# Ranking minibinder variants against tRNA-specific adenosine deaminase

The target is tRNA-specific adenosine deaminase: MPEQTILNSDEAYMSMAIELAQAAFRLGDVPVGAVLVDARGEVIARAFNNKEALQDPTAHAELTAIVQGAKACGSWRLNDCLLYVTKEPCVMCAGAILACRLKRLVYGCNDPKGGAVNSLYCLLHDDRLNHQVEVTAGVLQQQCAGLLRAFFANLRQKKS

The starting minibinder is: NAFDEFQKLSKYLPMSQFMEIIDLYAELQKYYYKKYLGDDGDDGEKDMKIDNFIFKILIKKMREMIRRNQ

Backbone model:
């Protein structure tokens, strides 16, 4: 076969996002990582939370991945793309996911305090929207949640 | 900007090499912020020149790694 579409499993792409979450952890940020995947299965953006290093409240893994993916594609439309993120998107990132016409969102663990997909709000499944995003939750959720727990445990030790 | 170039280059590295770059990033932050802000220098203000300088170092290293991988 001269042509090959390489698609990894959801777990494989989420594992890449988890490594990027570890990058955020090492830099002192909430450990959230994301990868953006095109229709061919190629990772076209790798991103991690970088709010603390950049002092930028919008430097979330999801938003960074979307912005870089759009630049890589030369288009604001990412309607054939999949976004893998280790934590449920907040309101800002759910808005960005809608704005780029994302095909599919895959996330790891829920965010009861700030999540806008399945926790505080269900912003991606409102039938009044003119674009619907396919959502898969819970991929490698124990590992994703474990990183968040470890990060916040470290913060409590530093404050004490 | 330098952060955009850093993000663009990251996809051309194997993840293991990208994690080496992240380790370097963390070390450079500790070094240059300590050097210019001191041990007690958590005054809440970031110096954009320091951040931009760090990203230029990372970009240079990433380009070198990408070239060697070809």
């Amino acid at each position: 076969m001269p042509e090959q579409t390489i698609l990894n499993s959801d777990e494989a792409y989420m594992s890449m996002a988890i490594e990027l979450a570890q990058a955020a952890f090492r830099l002192g940020d909430v450990p959230v990582g994301a990868v953006l995947v095109d229709a061919r299965g190629e990772v076209i953006a790798r991103a991690f939370n970088n709010k603390e290093a950049l002092q930028d409240p919008t430097a979330h893994a999801e938003l960074t991945a979307i912005v870089q993916g759009a630049k890589a594609c030369g288009s604001w439309r990412l309607n054939d793309c999949l976004l893998y993120v280790t934590k449920e998107p907040c309101v800002m990132c759910a808005g960005a996911i809608l704005a780029c016409r994302l095909k599919r969102l895959v996330y790891g663990c829920n965010d009861p305090k700030g999540g806008a997909v399945n926790s505080l709000y269900c912003l991606l499944h409102d039938d009044r929207l003119n674009h619907q995003v396919e959502v898969t939750a819970g991929v490698l959720q124990q590992q994703c949640a474990g990183l968040l727990r470890a990060f916040f445990a470290n913060l409590r030790q530093k404050k004490s | 900007n330098a952060f955009d170039e850093f993000q663009k280059l990251s996809k051309y590295l194997p993840m293991s090499q990208f994690m080496e770059i992240i380790d370097l990033y963390a070390e450079l932050q500790k070094y240059y912020y300590k050097k210019y802000l001191g041990d007690d220098g958590d005054d809440g203000e970031k110096d954009m020149k320091i951040d931009n300088f760090i990203f230029k170092i990372l970009i240079k290293k990433m380009r070198e790694m990408i070239r060697r991988n070809q």

Every structure and outcome here reflects a computed prediction of the interface, not a laboratory measurement.

## F3I + S10F

Problem: Is the F3I + S10F variant predicted to be worse at binding than the starting design?

Solution: Yes, worse. In the starting binder's first helix, F3 rests against target L54 and T64, while the backbone of S10 hydrogen-bonds to target R46. The variant cannot be placed reliably on the target, so its contacts offer no explanation, and neither substitution can be singled out. The starting design stays.

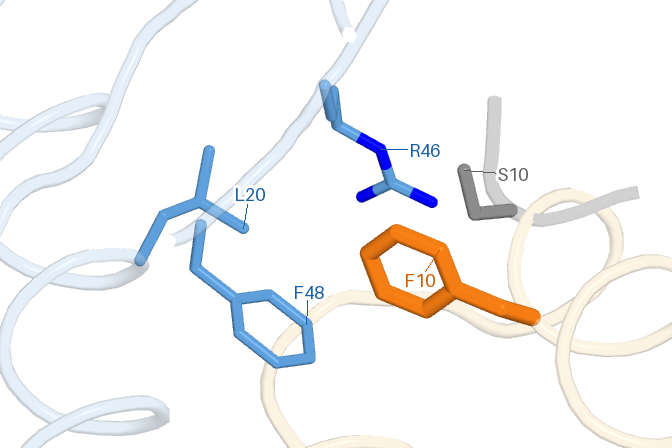
S10F is shown with the old side chain in gray, the new one in orange, and target L20, R46 and F48 in blue. Throughout, dashed lines are the polar contacts of just the one model drawn; the text counts only contacts that most of the models share.

## D51N

Problem: True or false: with D51N, the binder is no longer expected to bind as well as the starting design.

Solution: False; predicted binding is far better. In helix 3, the binder's D51 only grazes target A53. N51 settles against target L54, and binder Y25 gains contact with target A53. Asparagine is about the size of aspartate but uncharged, which probably makes it easier to bury beside these nonpolar loop residues. D51N is carried forward.

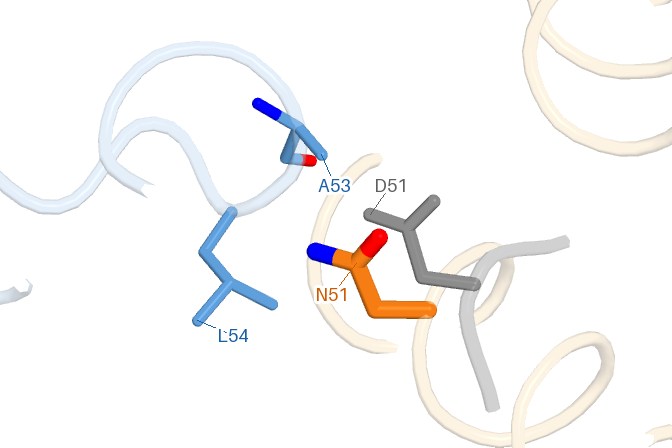
D51N is shown beside target A53 and L54.

## M15D

Problem: Relative to the best design so far, is the M15D variant modelled as a tighter or a looser binder?

Solution: Looser. M15, in the binder's second helix, lies against target E19, L20 and R46. With aspartate the binder sits differently: D15 touches target Q22 and forms a salt bridge with target R26, but is also near the negative charge of target E19. Repulsion and lost nonpolar packing plausibly outweigh the new bridge. M15 is retained.

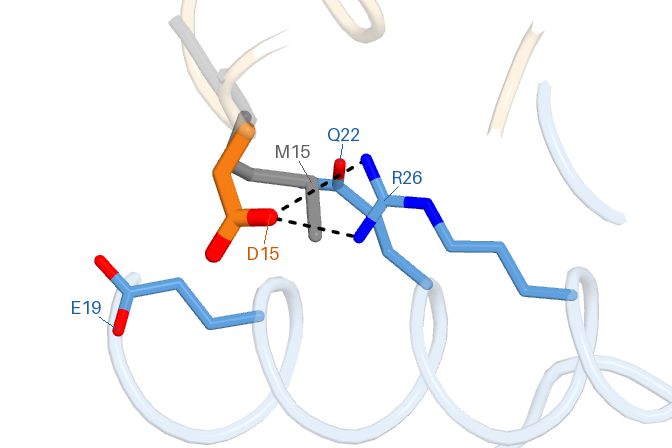
M15D is shown with target E19, Q22 and R26, with the old binder laid onto the new pose.

## D47K

Problem: Does D47K sacrifice predicted binding strength?

Solution: No, it improves greatly. D47, in binder helix 3, makes only glancing contact with target Q55, whereas K47 forms a salt bridge with target E52. The longer, positive side chain appears to anchor the helix to this target loop. Binder M48 also gains packing against target L54 and Q55, and binder F3 against target N50. The improvement comes even though binder F6 leaves target F48 and binder M19 leaves target A23 and R26. D47K joins D51N.

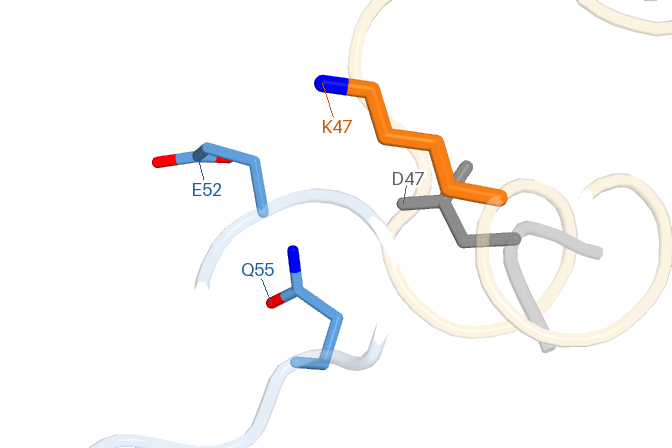
D47K is shown with target E52 and Q55, with the old binder laid onto the new pose.

## F3L + M15I

Problem: How would you characterise the impact of F3L + M15I on the modelled bound state?

Solution: It is strongly destabilised. Binder F3 spans target N50, L54 and T64, but L3 reaches only L54. Binder M15 covers target M16, E19, L20 and R46, but I15 keeps only R46. Binder Q7 also loses its hydrogen bond to the target R46 backbone and its contact with target T64. Both replacements are hydrophobic, suggesting that reach and shape matter, although their effects cannot be separated. Neither is kept.

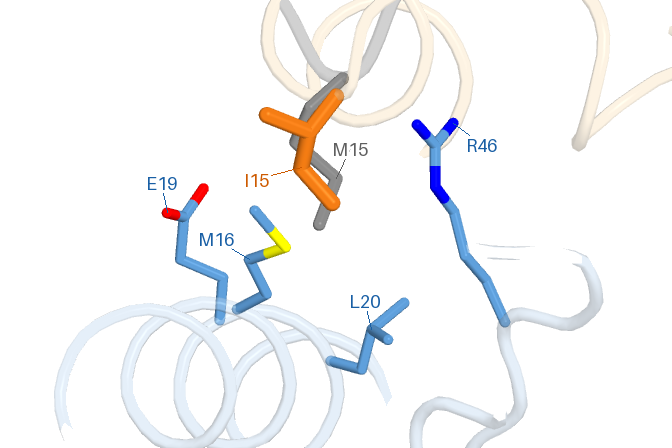
M15I is shown with target M16, E19, L20 and R46.

## S10R + M48L

Problem: Is the S10R + M48L variant expected to be worse at binding than the best design so far?

Solution: Yes, far worse. Binder R10 keeps serine's backbone hydrogen bond to target R46, adds a bond to that residue's backbone and leans on target F48. However, binder L48 holds only target L54, giving up Q55. Binder F3 loses target N50, and binder Q7 loses its bond to the target R46 backbone. The arginine may unsettle helix 1, or the leucine may fit the loop poorly. Both are dropped.

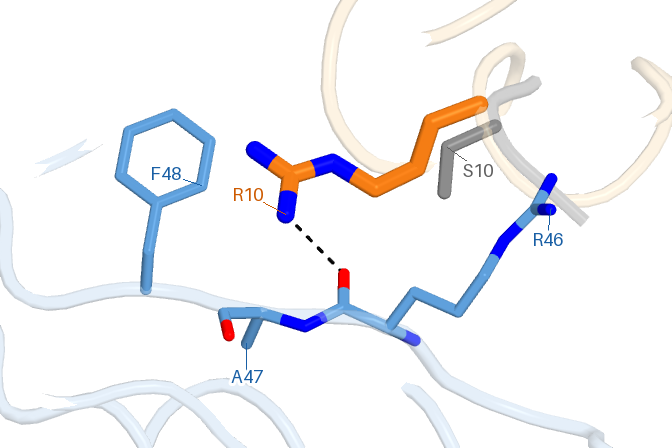
S10R is shown with target R46, A47 and F48.

## G44T

Problem: True or false: with G44T, predicted binding falls short of the best design so far.

Solution: True, it is predicted to bind less well. G44, in binder helix 3, hardly meets target Q55, while T44 packs against it. Yet the salt bridge from binder K47 to target E52 disappears, as does the contact between binder M48 and target L54. The added bulk may push the helix away from more useful partners. G44 stays.

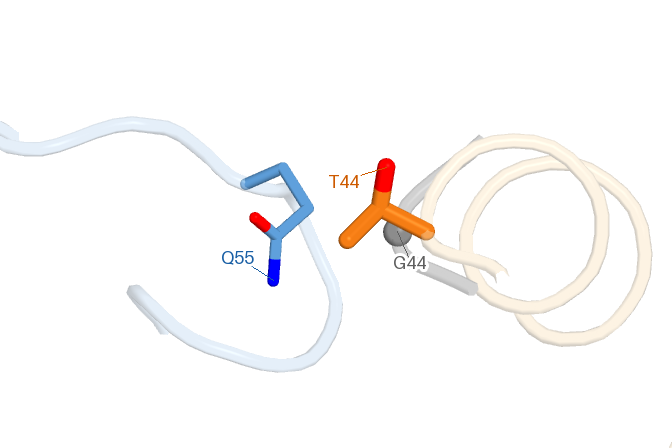
G44T is shown beside target Q55.

## L13H + Y25I

Problem: Relative to the best design so far, is L13H + Y25I predicted to give a tighter or a looser binder?

Solution: Much looser. Binder loop position 13 keeps its backbone hydrogen bond to target R46, and position 25 in helix 2 still touches target L27. Binder M19 and I22 gain contact with target A23 and L27 respectively, while binder F55 loses target L54. These contacts do not explain so large a drop, nor assign it to either substitution. Neither is kept.

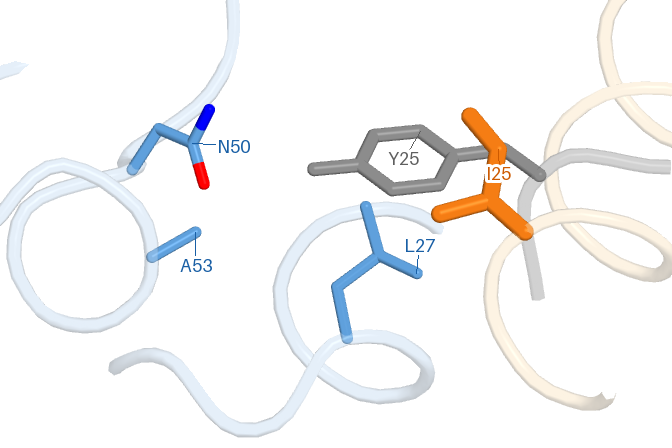
Y25I is shown with target L27, N50 and A53.

## M15W + M48V

Problem: Does M15W + M48V sacrifice computed binding strength?

Solution: No, it improves. Binder W15 keeps methionine's contacts with target M16, E19, L20 and R46, reaches target V35 in a strand, and hydrogen-bonds to E19. Its broad ring and NH group seem suited to a nonpolar patch with an acidic edge. Binder V48 still touches target L54 and Q55. Binder F18 gains target R46, while binder F55 loses target L54. The contacts hint at tryptophan, but neither substitution is tested alone. Both are carried forward.

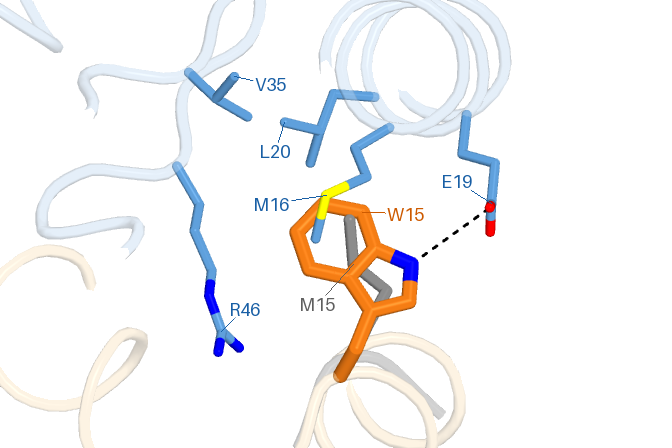
M15W is shown with target M16, E19, L20, V35 and R46.

## Q7L

Problem: What impact does Q7L have on the predicted bound state?

Solution: Its stability is essentially unaltered. Binder Q7, in helix 1, lies against target T64 and Q68 and hydrogen-bonds to the target R46 backbone. Leucine preserves the packing but cannot supply that bond. Binder W15 loses target V35, while binder F55 regains target L54. The hydrogen bond seems either dispensable or offset by other changes. Q7 stays.

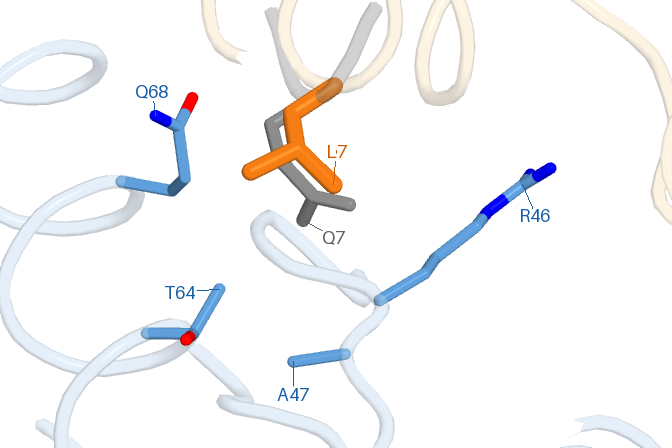
Q7L is shown with target R46, A47, T64 and Q68.

## F18L

Problem: Is the F18L variant modelled as worse at binding than the best design so far?

Solution: Yes, worse. Both side chains at this position in binder helix 2 touch target R46, but with leucine, binder W15 no longer reaches target V35. The larger phenylalanine ring may support the tryptophan one turn away. Since Q7L loses the same contact without a clear cost, that is probably only part of the explanation. F18 is retained.

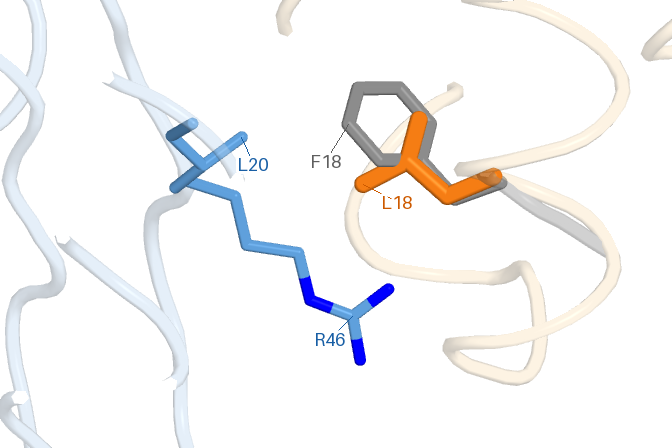
F18L is shown with target L20 and R46.

## D4H

Problem: True or false: with D4H, the binder is no longer expected to bind as well as the best design so far.

Solution: False; it is expected to bind about as well. D4, in binder helix 1, forms a salt bridge with target K71, whereas H4 merely brushes target Q68 and K71. The bridge apparently contributes little, perhaps because water competes for both charges. With no gain, D4 stays.

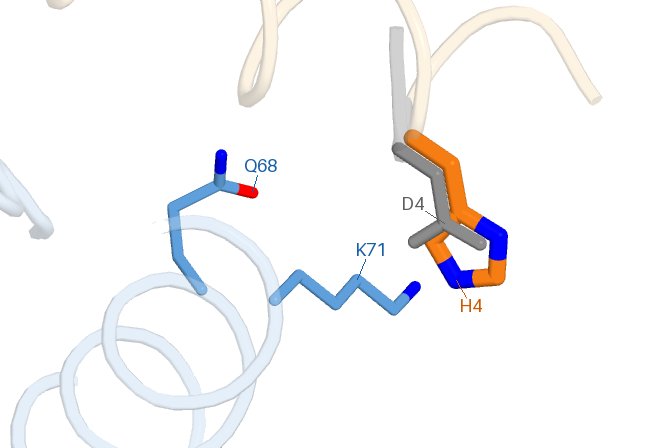
D4H is shown with target Q68 and K71.

## D4T + K11Q

Problem: Relative to the best design so far, is the D4T + K11Q variant a tighter or a looser binder in the prediction?

Solution: Neither; predicted affinity is about the same. Binder T4 gives up the salt bridge to target K71. Binder K11 rests on target I44 and A72, while Q11 only skims these and target Q68. Binder Q7 loses target Q68, and binder F55 gains target L54. These two helix 1 positions appear tolerant, at least of this pairing. Neither substitution is adopted.

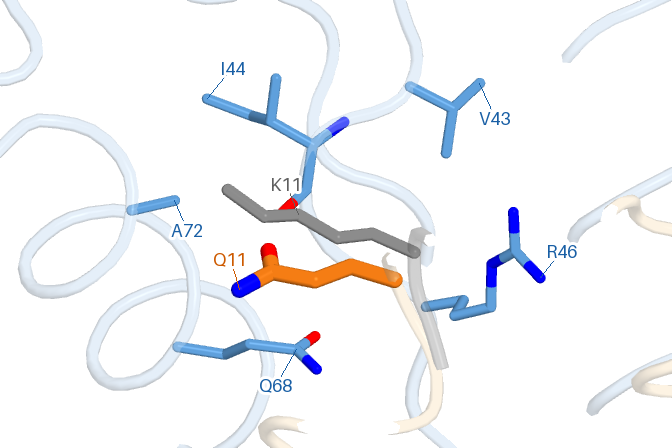
K11Q is shown with target V43, I44, R46, Q68 and A72.

## S10E + W15V

Problem: Does S10E + W15V sacrifice predicted binding strength?

Solution: Yes, a great deal. Binder E10 keeps the backbone hydrogen bond to target R46 and adds packing against it. Binder V15 replaces tryptophan's broad coverage and hydrogen bond with faint contact to target E19 and R46. Binder Q7, K11 and F18 lose target T64, A72 and R46 respectively. Valine is probably too short to fill the site, though E10 may share responsibility. Both are dropped.

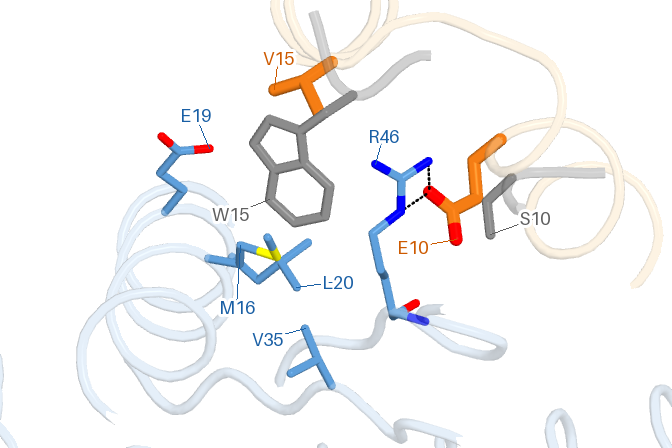
W15V and S10E are shown with target M16, E19, L20, V35 and R46.

## K8E

Problem: How would you characterise the impact of K8E on the computed bound state?

Solution: It is about as stable as before. K8, in binder helix 1, hydrogen-bonds through its backbone to target Q68, while E8 has only marginal contact with target Q68 and K71. Neither that bond nor the positive charge seems important here. K8 stays.

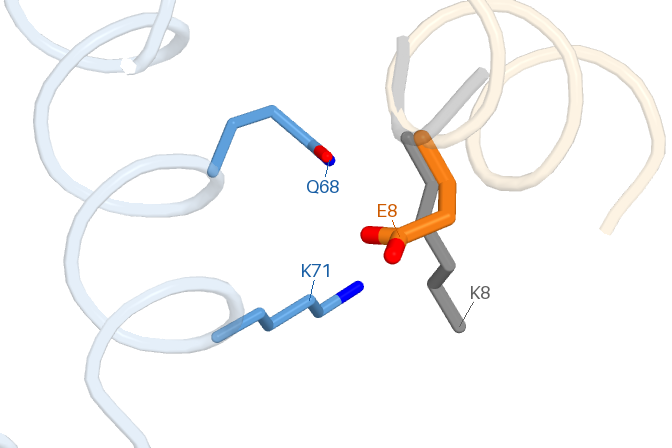
K8E is shown with target Q68 and K71.

## F18D + N51V

Problem: Is the F18D + N51V variant predicted to be worse at binding than the best design so far?

Solution: Yes, far worse. Beforehand, binder F18 lies against target R46 and binder N51 against target A53. The variant has no dependable bound arrangement, so its contacts cannot be interpreted. Removing the ring may hurt, as F18L suggests, but the share due to N51V is unknown. Neither is kept.

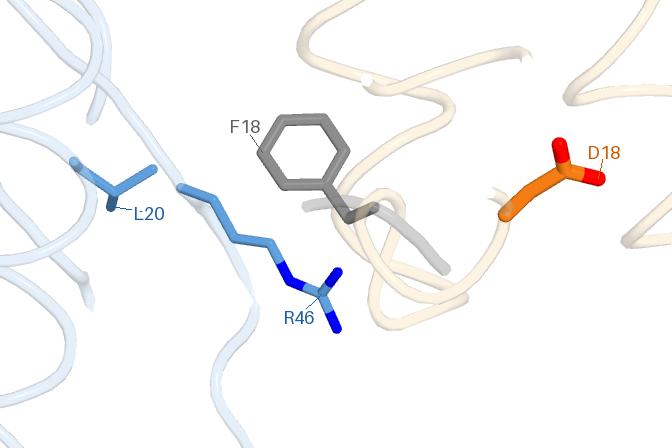
F18D is shown with target L20 and R46, with the variant laid onto the earlier design's pose.

## M15W + D47K + M48V + D51N

The best design overall carries these four substitutions and is predicted to bind far better than the start, with a confidently modelled interface.

Its sequence is: NAFDEFQKLSKYLPWSQFMEIIDLYAELQKYYYKKYLGDDGDDGEKKVKINNFIFKILIKKMREMIRRNQ

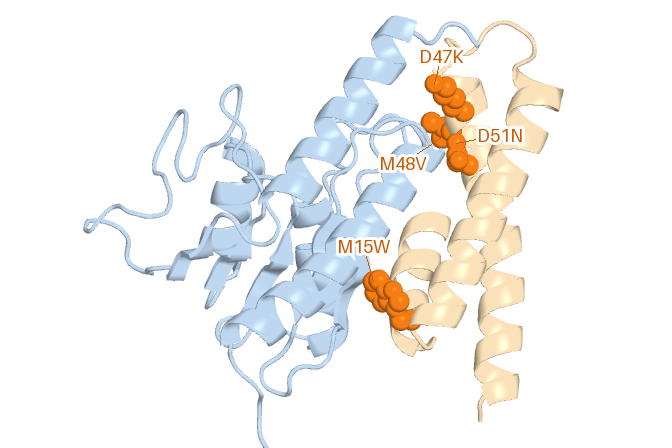
The final complex is shown with the target in pale blue, the binder in pale orange, and side chains that differ from the start as orange spheres.

## What the predictions favor

In binder helix 2, the predictions favor a large hydrophobic residue at position 15, covering target M16, E19, L20 and R46. Tryptophan, paired with V48, ranks best. Nearby, phenylalanine is preferred to leucine at binder position 18.

Facing the target loop from E52 to Q55, they favor a positive lysine at binder position 47 and a neutral asparagine at 51, each a large gain over aspartate. Binder V48 supplies nonpolar packing there, and glycine is preferred to threonine at 44.

The favored interface also retains binder F3 against target N50, L54 and T64, and backbone hydrogen bonds from binder S10 and L13 to target R46. Substitutions at these binder positions and at Y25 fare poorly, but only pairs are tested. Binder positions 4, 7, 8 and 11 tolerate the replacements tried.

The predictions argue against aspartate at binder positions 15, 47 and 51 and, less certainly, against isoleucine or valine at 15. They also warn against adding a local contact at the expense of neighbouring ones.